User: The target is the DUF7336 domain-containing protein from Kiloniella laminariae, and the binder is an antibody Fv.

Target: MRKVYILEHVQEFDEYREIVKTLGVFENEEKARKAIAKLKSMPEFTGSEDGFSISCTIVDNTGWLEGYGEG

Starting binder: VH: QVQLVETGGGLVQPGGSLRLSCEASEIEIRYLYMTWVRQAPGKGLEWVSLIYGPRRKYLSDSLKGRFTVSRDNSKNTMNLEMNSLRAGDTAVYYCARLMYFGNAFLDVWGQGTTVTVSS VL: AIQLTQSPSSLSASVGDRVTITCQATHDIRRYVNWYQQKPGKAPKLLIYDASNLETGVPSRFSGSGFGTTFTFTISSLQPEDIATYFCHQGLDLIAIFGPGTKVEIK

Folding the sequences together gives this model.
Amino acid sequence: MRKVYILEHVQEFDEYREIVKTLGVFENEEKARKAIAKLKSMPEFTGSEDGFSISCTIVDNTGWLEGYGEG
Amino acid sequence: QVQLVETGGGLVQPGGSLRLSCEASEIEIRYLYMTWVRQAPGKGLEWVSLIYGPRRKYLSDSLKGRFTVSRDNSKNTMNLEMNSLRAGDTAVYYCARLMYFGNAFLDVWGQGTTVTVSS
Amino acid sequence: AIQLTQSPSSLSASVGDRVTITCQATHDIRRYVNWYQQKPGKAPKLLIYDASNLETGVPSRFSGSGFGTTFTFTISSLQPEDIATYFCHQGLDLIAIFGPGTKVEIK
């Protein structure tokens, strides 16, 4: 299984509301960090750099479907 | 190459305070889900706290009011301030990076710092 | 709240033996279970995520499986360096819940 790195940006309005944007999917963590370096100065993200996050998952992951008679 | 290092552990009397720090290398903590996990001697792993995003901070219910988690982006550290310490807080304290997209897992751990609360 | 149990709590086996550890969840957690190895005096180390995926650099003798509430972790041929405590972890949400651990020793 191949890992991919997900770059998101979260804008929090209060404890119940947030907007999450998926900004890109990257083959490694370094590329995700380089993308942040370019994005953090854009007007849309100025002042909200703490909203960026890097996480990961695996390619072709539809784990929600596993276990429901397909496997 | 991504490394996490905890510092600030030690021997403290009941009712005392300590401040733990977790310093990250080669990654910026501000872009991560970061967790404190503790382990009492001979016991299992217990979640302590989580910090991520602009303002999201969470503490275990039993530790609220005594512990505070924070982040210092200029030093690239996550901190755990522990007050009103009790014998039950004696543990090795680990910081760890949480990867989260559907599943949550802790892919990088520090080596831990030991807190001993005794008279 | 979701709780995890592990069985056995400890075991002794010979080098080369197949070792199996079970993790049970009180609620359906799908495939969102992870496994960690903790050698004596060391930090935990991620071995398996999403029930069955090996972390980079983890030997192929380690494996995991399961879905729903019952999960297994297997060492196909126990080696001396595998002496450790093994923990399952439910990753359904951001709050980490761990099993109590299984201590593995060599006879």
């Amino acid at each position: 299984m191949r890992k991919v790195y997900i770059l998101e940006h979260v804008q929090e309005f209060d404890e119940y509301r947030e907007i999450v944007k998926t900004l890109g999917v990257f083959e490694n963590e370094e590329k995700a960090r380089k993308a942040i370096a370019k994005l953090k100065s854009m007007p849309e993200f100025t002042g909200s750099e703490d909203g960026f996050s890097i996480s990961c998952t695996i390619v072709d992951n539809t784990g929600w479907l596993e276990g429901y008679g397909e496997g | 190459q991504v490394q996490l290092v905890e510092t600030g552990g030690g021997l403290v009397q009941p009712g005392g305070s300590l401040r733990l720090s977790c310093e990250a290398s080669e990654i910026e903590i501000r872009y991560l889900y970061m967790t404190w996990v503790r382990q009492a001697p001979g016991k299992g792993l217990e979640w302590v706290s989580l910090i991520y995003g602009p303002r999201r901070k969470y503490l275990s219910d039993s530790l609220k009011g005594r512990f505070t988690v924070s982040r210092d982006n200029s030093k690239n550290t996550m901190n755990l301030e522990m007050n009103s310490l009790r014998a039950g807080d004696t543990a090795v304290y680990y910081c760890a990076r949480l990867m989260y997209f559907g599943n949550a897992f802790l892919d990088v751990w520090g080596q831990g710092t030991t807190v001993t609360v005794s008279s | 709240a979701i709780q995890l149990t592990q069985s056995p709590s400890s075991l002794s086996a010979s080098v080369g033996d197949r070792v199996t550890i079970t993790c049970q969840a009180t609620h359906d957690i799908r495939r969102y279970v992870n496994w960690y190895q903790q050698k004596p005096g060391k930090a935990p180390k991620l071995l398996i995520y999403d029930a069955s995926n090996l972390e980079t650099g983890v030997p192929s003798r380690f494996s995991g499986s399961g879905f729903g509430t019952t999960f297994t972790f297997t060492i196909s041929s126990l080696q001396p360096e595998d002496i450790a405590t093994y923990f399952c972890h439910q990753g359904l949400d951001l709050i980490a819940i761990f099993g109590p651990g299984t201590k593995v020793e060599i006879k």

What does the site look like?

Reply: It includes a strand from Phe52 to Ile58, acidic residues such as Glu12, Glu49 and Asp50, and a loop around Trp64. Target residues carry no prefix; H: and L: mark the binder's heavy and light chains, each numbered sequentially. All structures and binding effects here are computed from a model's assessment of the interface, not measured.

User: Would L:Arg31→Phe strengthen the grip?

Reply: No, predicted binding stays roughly where it was. A hydrogen bond to Asn61 and a salt bridge to Glu66 give way to packing against Asn61. New heavy-chain contacts may compensate. The starting design remains the baseline.

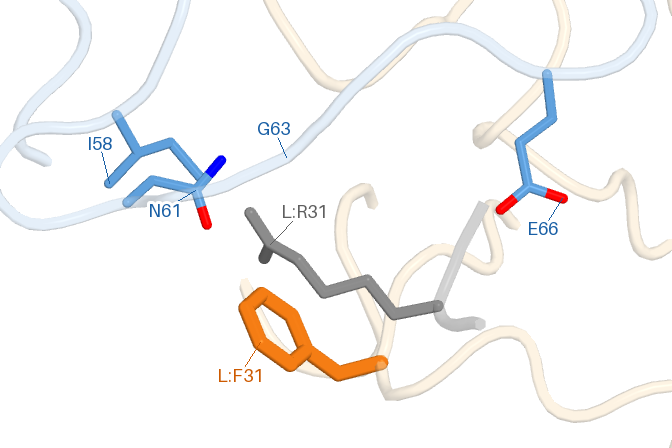
L:Arg31→Phe near Asn61 and Glu66, with the old side chain gray, the new orange and target residues blue. Only one of the repeated predictions is pictured each time, with dashes for its possible hydrogen bonds; the text counts only contacts that most of the models share.

User: Is H:Phe105→Thr stronger or weaker than the baseline?

Reply: Weaker, by prediction. The ring rests on Cys56, which threonine may cover poorly, but the mutant cannot be placed reliably.

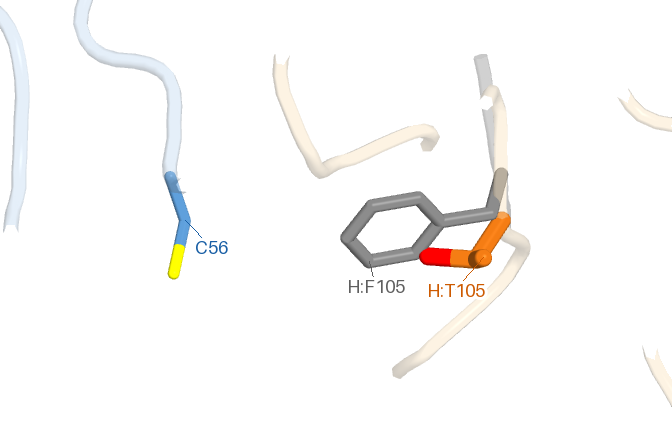
H:Phe105→Thr beside Cys56.

User: Judge H:Pro54→Tyr/L:Arg31→Ser: does binding drop?

Reply: Yes, predicted binding drops. Proline sits against Glu12, Asp50 and Gly51, while arginine reaches Asn61 and Glu66. With the mutant's pose uncertain, neither mutation can be singled out.

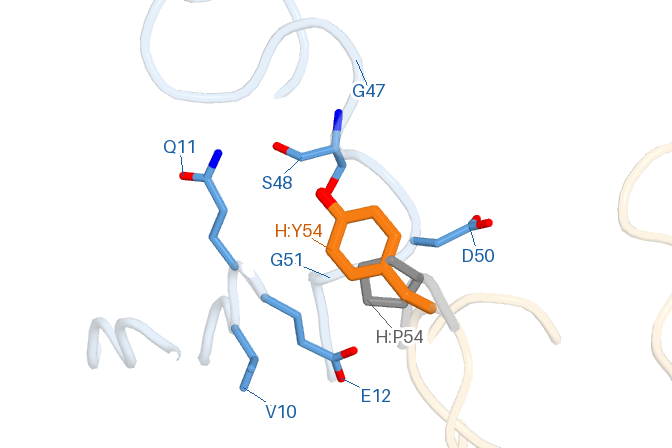
H:Pro54→Tyr near Glu12, Asp50 and Gly51.

User: Does H:Gly53→Glu compromise binding?

Reply: Yes, it is predicted to. Glycine grazes Asp50, so glutamate may bring crowding and charge repulsion, though no dependable pose confirms this.

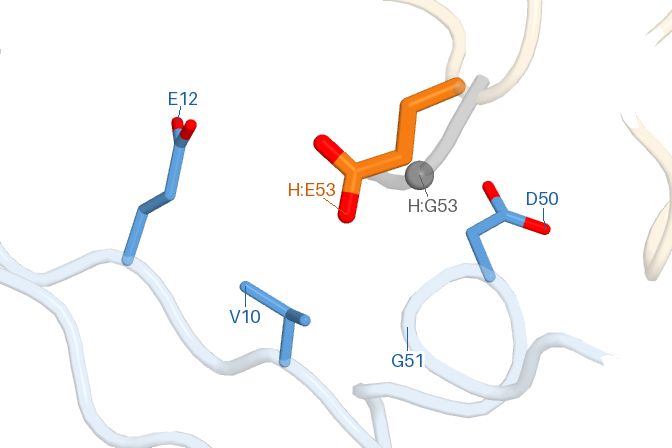
H:Gly53→Glu near Glu12 and Asp50.

User: Should H:Pro54→Lys/H:Phe101→Asp/L:Arg30→Lys be considered a downgrade?

Reply: Yes, a predicted downgrade. It alters proline's fit near Asp50, phenylalanine's against Ile6 and Thr57, and arginine's against Trp64. Burying aspartate could be costly, but the new contacts are unresolved and the effects inseparable.

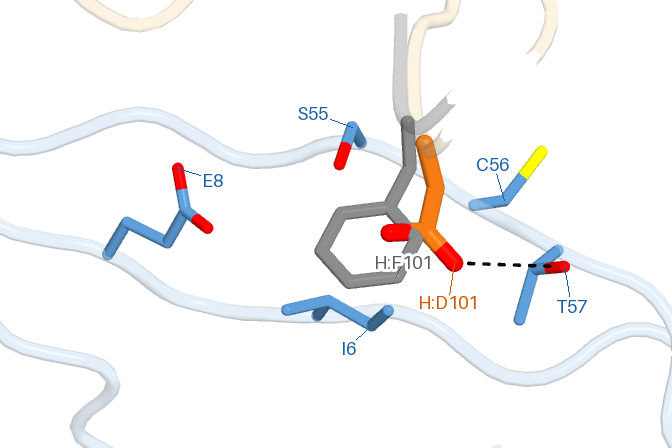
H:Phe101→Asp near Ile6, Glu8 and Thr57.

User: Would H:Gly53→Ala tighten the grip?

Reply: No, the modelled grip weakens, leaving no clear pose. Since both alanine and glutamate hurt, this spot beside Asp50 probably needs glycine's small size or backbone freedom.

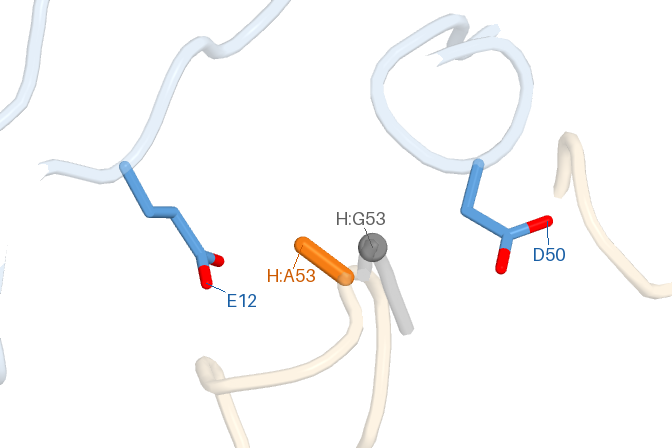
H:Gly53→Ala near Glu12 and Asp50.

User: Is H:Arg30→Lys/H:Tyr31→Ala/H:Tyr33→His a stronger or weaker binder?

Reply: Far weaker, as computed. In the baseline, H:Arg30 pairs with Glu49 and Asp50, H:Tyr31 nestles against Ile36, Glu49 and Phe52, and H:Tyr33 brushes Ser53. Losing the H:Tyr31 ring is a plausible cause, but it is not isolated and the mutant's placement is uncertain.

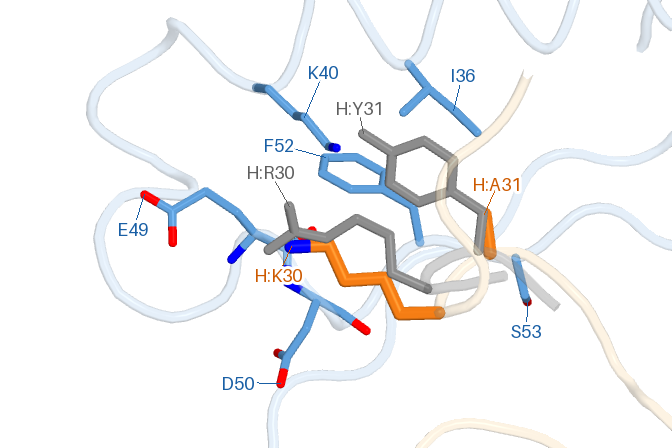
H:Arg30→Lys/H:Tyr31→Ala near Ile36, Glu49, Asp50 and Phe52.

User: Judge L:Arg31→Lys/L:Asp93→Ser: does binding drop?

Reply: No, predicted binding climbs sharply, making this the baseline. Lysine keeps the Asn61 hydrogen bond and adds one to Thr62's backbone, giving up the Glu66 salt bridge. Serine skims Leu65 to Gly67, where aspartate has no steady contact; removing negative charge near Glu66 may help. Elsewhere, H:Tyr100 gains a hydrogen bond to Glu8, while H:Phe105 leaves Cys56.

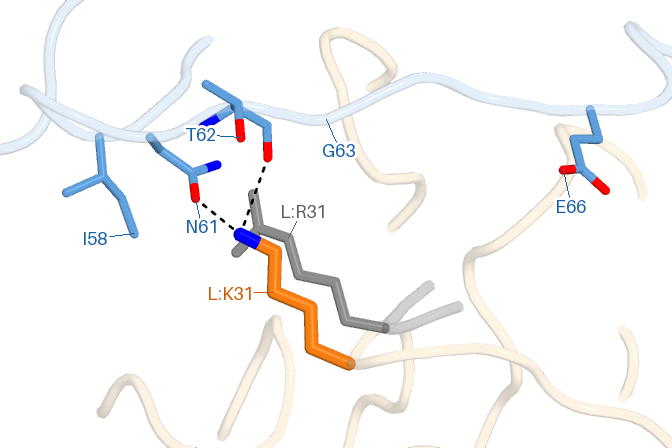
L:Arg31→Lys near Asn61, Thr62 and Glu66.

User: Does H:Met99→Leu/L:Asn53→Lys compromise binding?

Reply: Yes, severely in the prediction. Methionine lies along Ser55 and Cys56, and asparagine against Ile58. Branched leucine or the added charge may fit badly, but there is no trustworthy pose to decide.

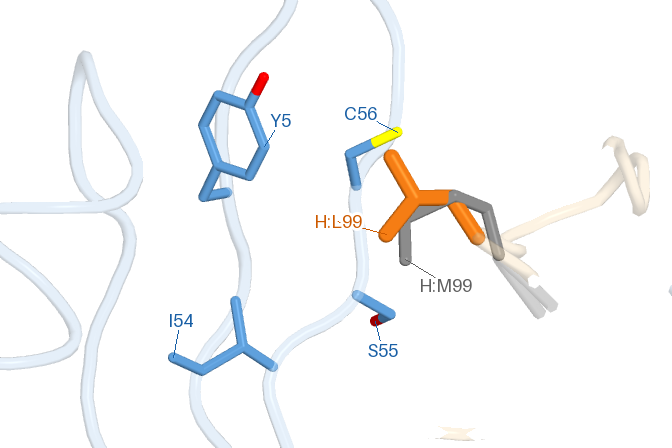
H:Met99→Leu near Ser55 and Cys56.

User: Should L:Tyr49→Val count as a downgrade?

Reply: No, a predicted upgrade, and the new baseline. This framework position keeps Ile58 and trades Lys3 for Met1. The smaller side chain may let neighboring loops settle: H:Phe101 gains a backbone hydrogen bond to Thr57, and H:Phe105 returns to Cys56.

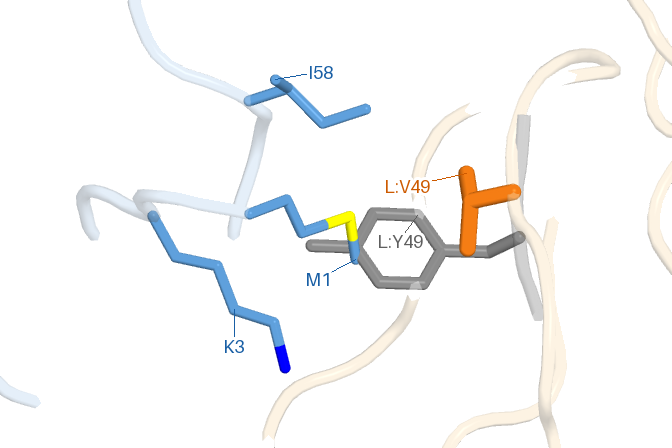
L:Tyr49→Val near Met1, Lys3 and Ile58.

User: Would H:Phe101→His strengthen the grip?

Reply: No, it weakens the predicted grip. Histidine still meets Ile6 and Thr57 but loses the Glu8 contact and backbone hydrogen bonds to Ser55 and Thr57. H:Tyr100 also loses its bonds to Glu8 and Ser53. The larger, nonpolar ring probably seats this loop better.

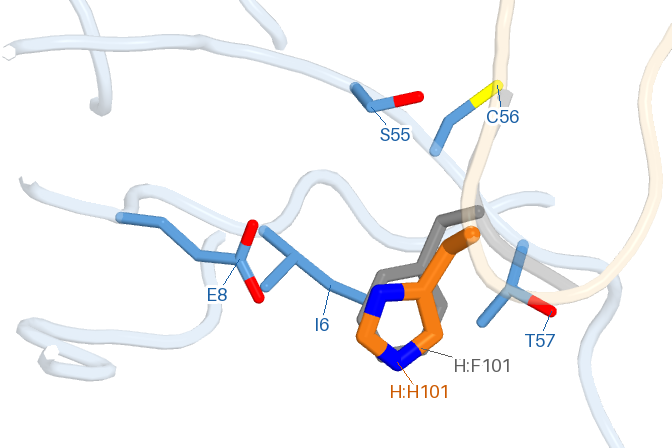
H:Phe101→His near Ile6, Glu8 and Thr57.

User: Is L:Lys31→Arg stronger or weaker than the baseline?

Reply: Much weaker, as modelled. Arginine leans on Gly63 without lysine's hydrogen bonds to Asn61 and Thr62, and H:Tyr100 loses its bonds to Glu8 and Ser53. This reversal isolates lysine's contribution and, with charge unchanged, points to geometry.

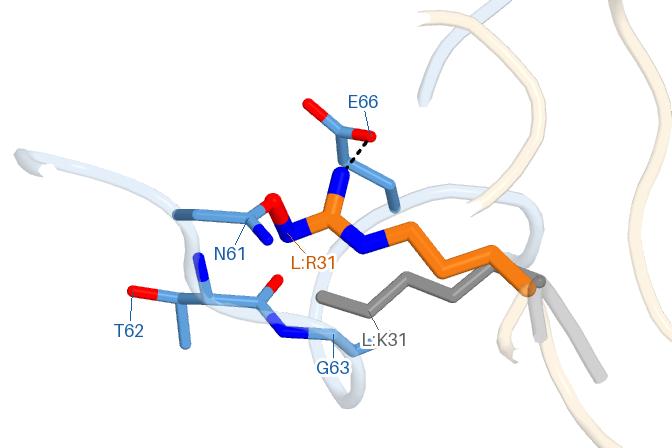
L:Lys31→Arg near Asn61, Thr62 and Gly63.

User: Judge H:Pro54→Ala/H:Asn103→Gly/L:Asn53→Tyr: does binding drop?

Reply: Yes, computed binding drops. Alanine exchanges proline's packing for a backbone hydrogen bond to Glu12, and tyrosine adds Asn61 to the Met1 and Ile58 contacts. Glycine, like H:Asn103, only grazes Leu65, but neighboring H:Gly102 loses its backbone bond with Trp64, perhaps because the loop loosens. L:Leu54 also loses its bond with Met1.

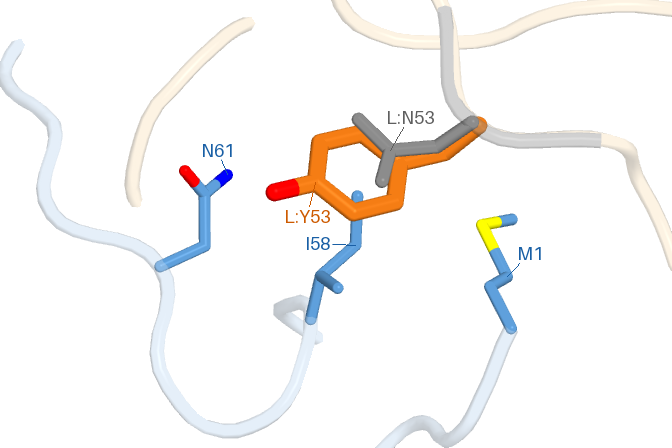
L:Asn53→Tyr near Met1, Ile58 and Asn61.

User: Does H:Arg30→Asn compromise binding?

Reply: No, it is predicted to match the baseline, which stays unchanged. Salt bridges to Glu49 and Asp50 give way to a hydrogen bond with Asp50. A new salt bridge between H:Glu28 and Arg33 may offset the loss.

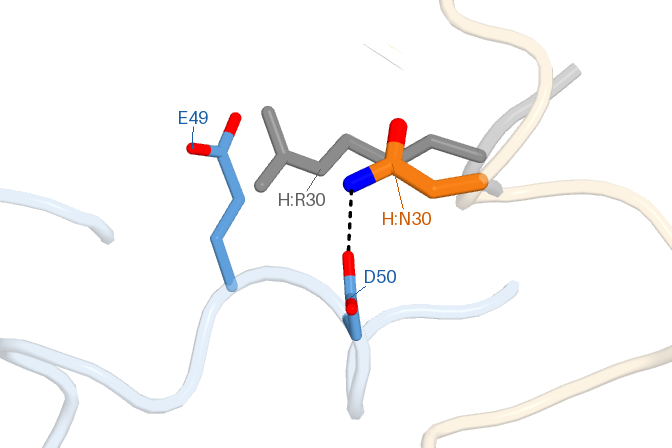
H:Arg30→Asn near Glu49 and Asp50.

User: Should H:Arg30→Phe/H:Tyr31→Phe be considered a downgrade?

Reply: Yes, a large predicted downgrade. Both rings pack against the target, but arginine's salt bridges and tyrosine's hydrogen bond to Glu49 vanish, and H:Arg71 and H:Asn73 lose their bonds to Asp50. Covering these acids without polar partners is probably costly.

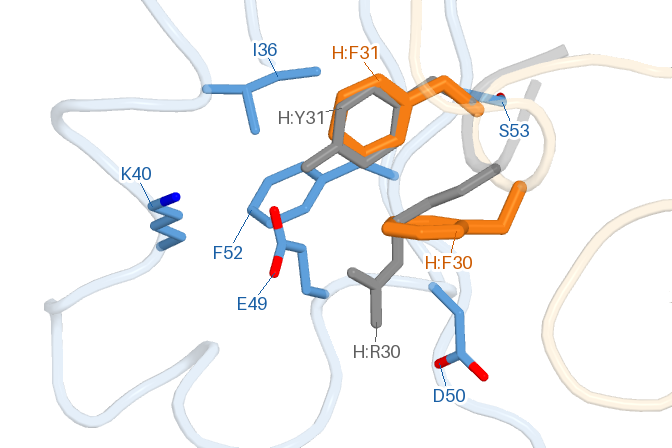
H:Arg30→Phe/H:Tyr31→Phe near Glu49, Asp50 and Phe52.

User: Would H:Pro54→Ala/L:Tyr32→His/L:Asn53→Tyr strengthen the grip?

Reply: Yes, predicted binding strengthens, and this becomes the baseline. Alanine again trades packing for a backbone bond to Glu12, while L:Tyr53 now both packs against Asn61 and hydrogen-bonds to it. Histidine relinquishes L:Tyr32's hold on Gly63 and Trp64, and L:Arg30 bonds to Trp64's backbone instead. The earlier mutant sharing two of these mutations suggests that keeping H:Asn103, adding L:His32, or both make the difference.

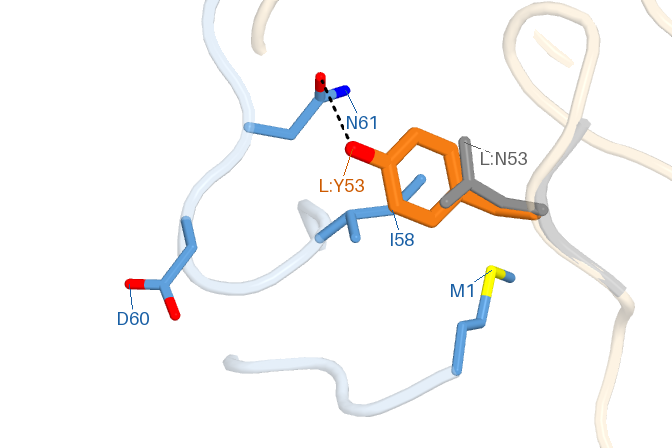
L:Asn53→Tyr near Met1, Ile58, Asp60 and Asn61.

User: Which design is best overall?

Reply: The one carrying H:Pro54→Ala/L:Arg31→Lys/L:Tyr32→His/L:Tyr49→Val/L:Asn53→Tyr/L:Asp93→Ser. It is predicted to bind far better than the start, with a confidently modelled interface.

Its sequence: VH: QVQLVETGGGLVQPGGSLRLSCEASEIEIRYLYMTWVRQAPGKGLEWVSLIYGARRKYLSDSLKGRFTVSRDNSKNTMNLEMNSLRAGDTAVYYCARLMYFGNAFLDVWGQGTTVTVSS VL: AIQLTQSPSSLSASVGDRVTITCQATHDIRKHVNWYQQKPGKAPKLLIVDASYLETGVPSRFSGSGFGTTFTFTISSLQPEDIATYFCHQGLSLIAIFGPGTKVEIK

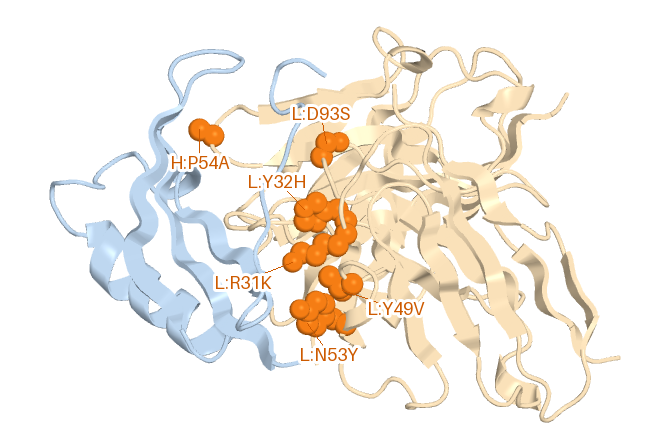
The final complex, with the target pale blue, the binder pale orange and side chains differing from the start as orange spheres.

User: What does this target want from a binder?

Reply: Along the strand, the predictions favor hydrophobic and aromatic side chains: H:Phe101 and H:Phe105, alongside H:Met99 and hydrogen-bonding H:Tyr100. Around Glu49 and Asp50 they favor polar partners: arginine or asparagine at H:30, with H:Tyr31, H:Arg71 and H:Asn73. H:Arg56 supplies positive charge for Glu12 and Glu18.

On the light chain, they favor L:Lys31 for Asn61 and Thr62, and compact L:Val49 against Met1 and Ile58. L:His32, L:Tyr53, L:Ser93 and the heavy chain's H:Ala54 have support only in combination.

They argue against adding a side chain at H:Gly53, putting smaller polar residues at H:101 or H:105, restoring arginine at L:31, or facing Glu49 and Asp50 with purely nonpolar rings.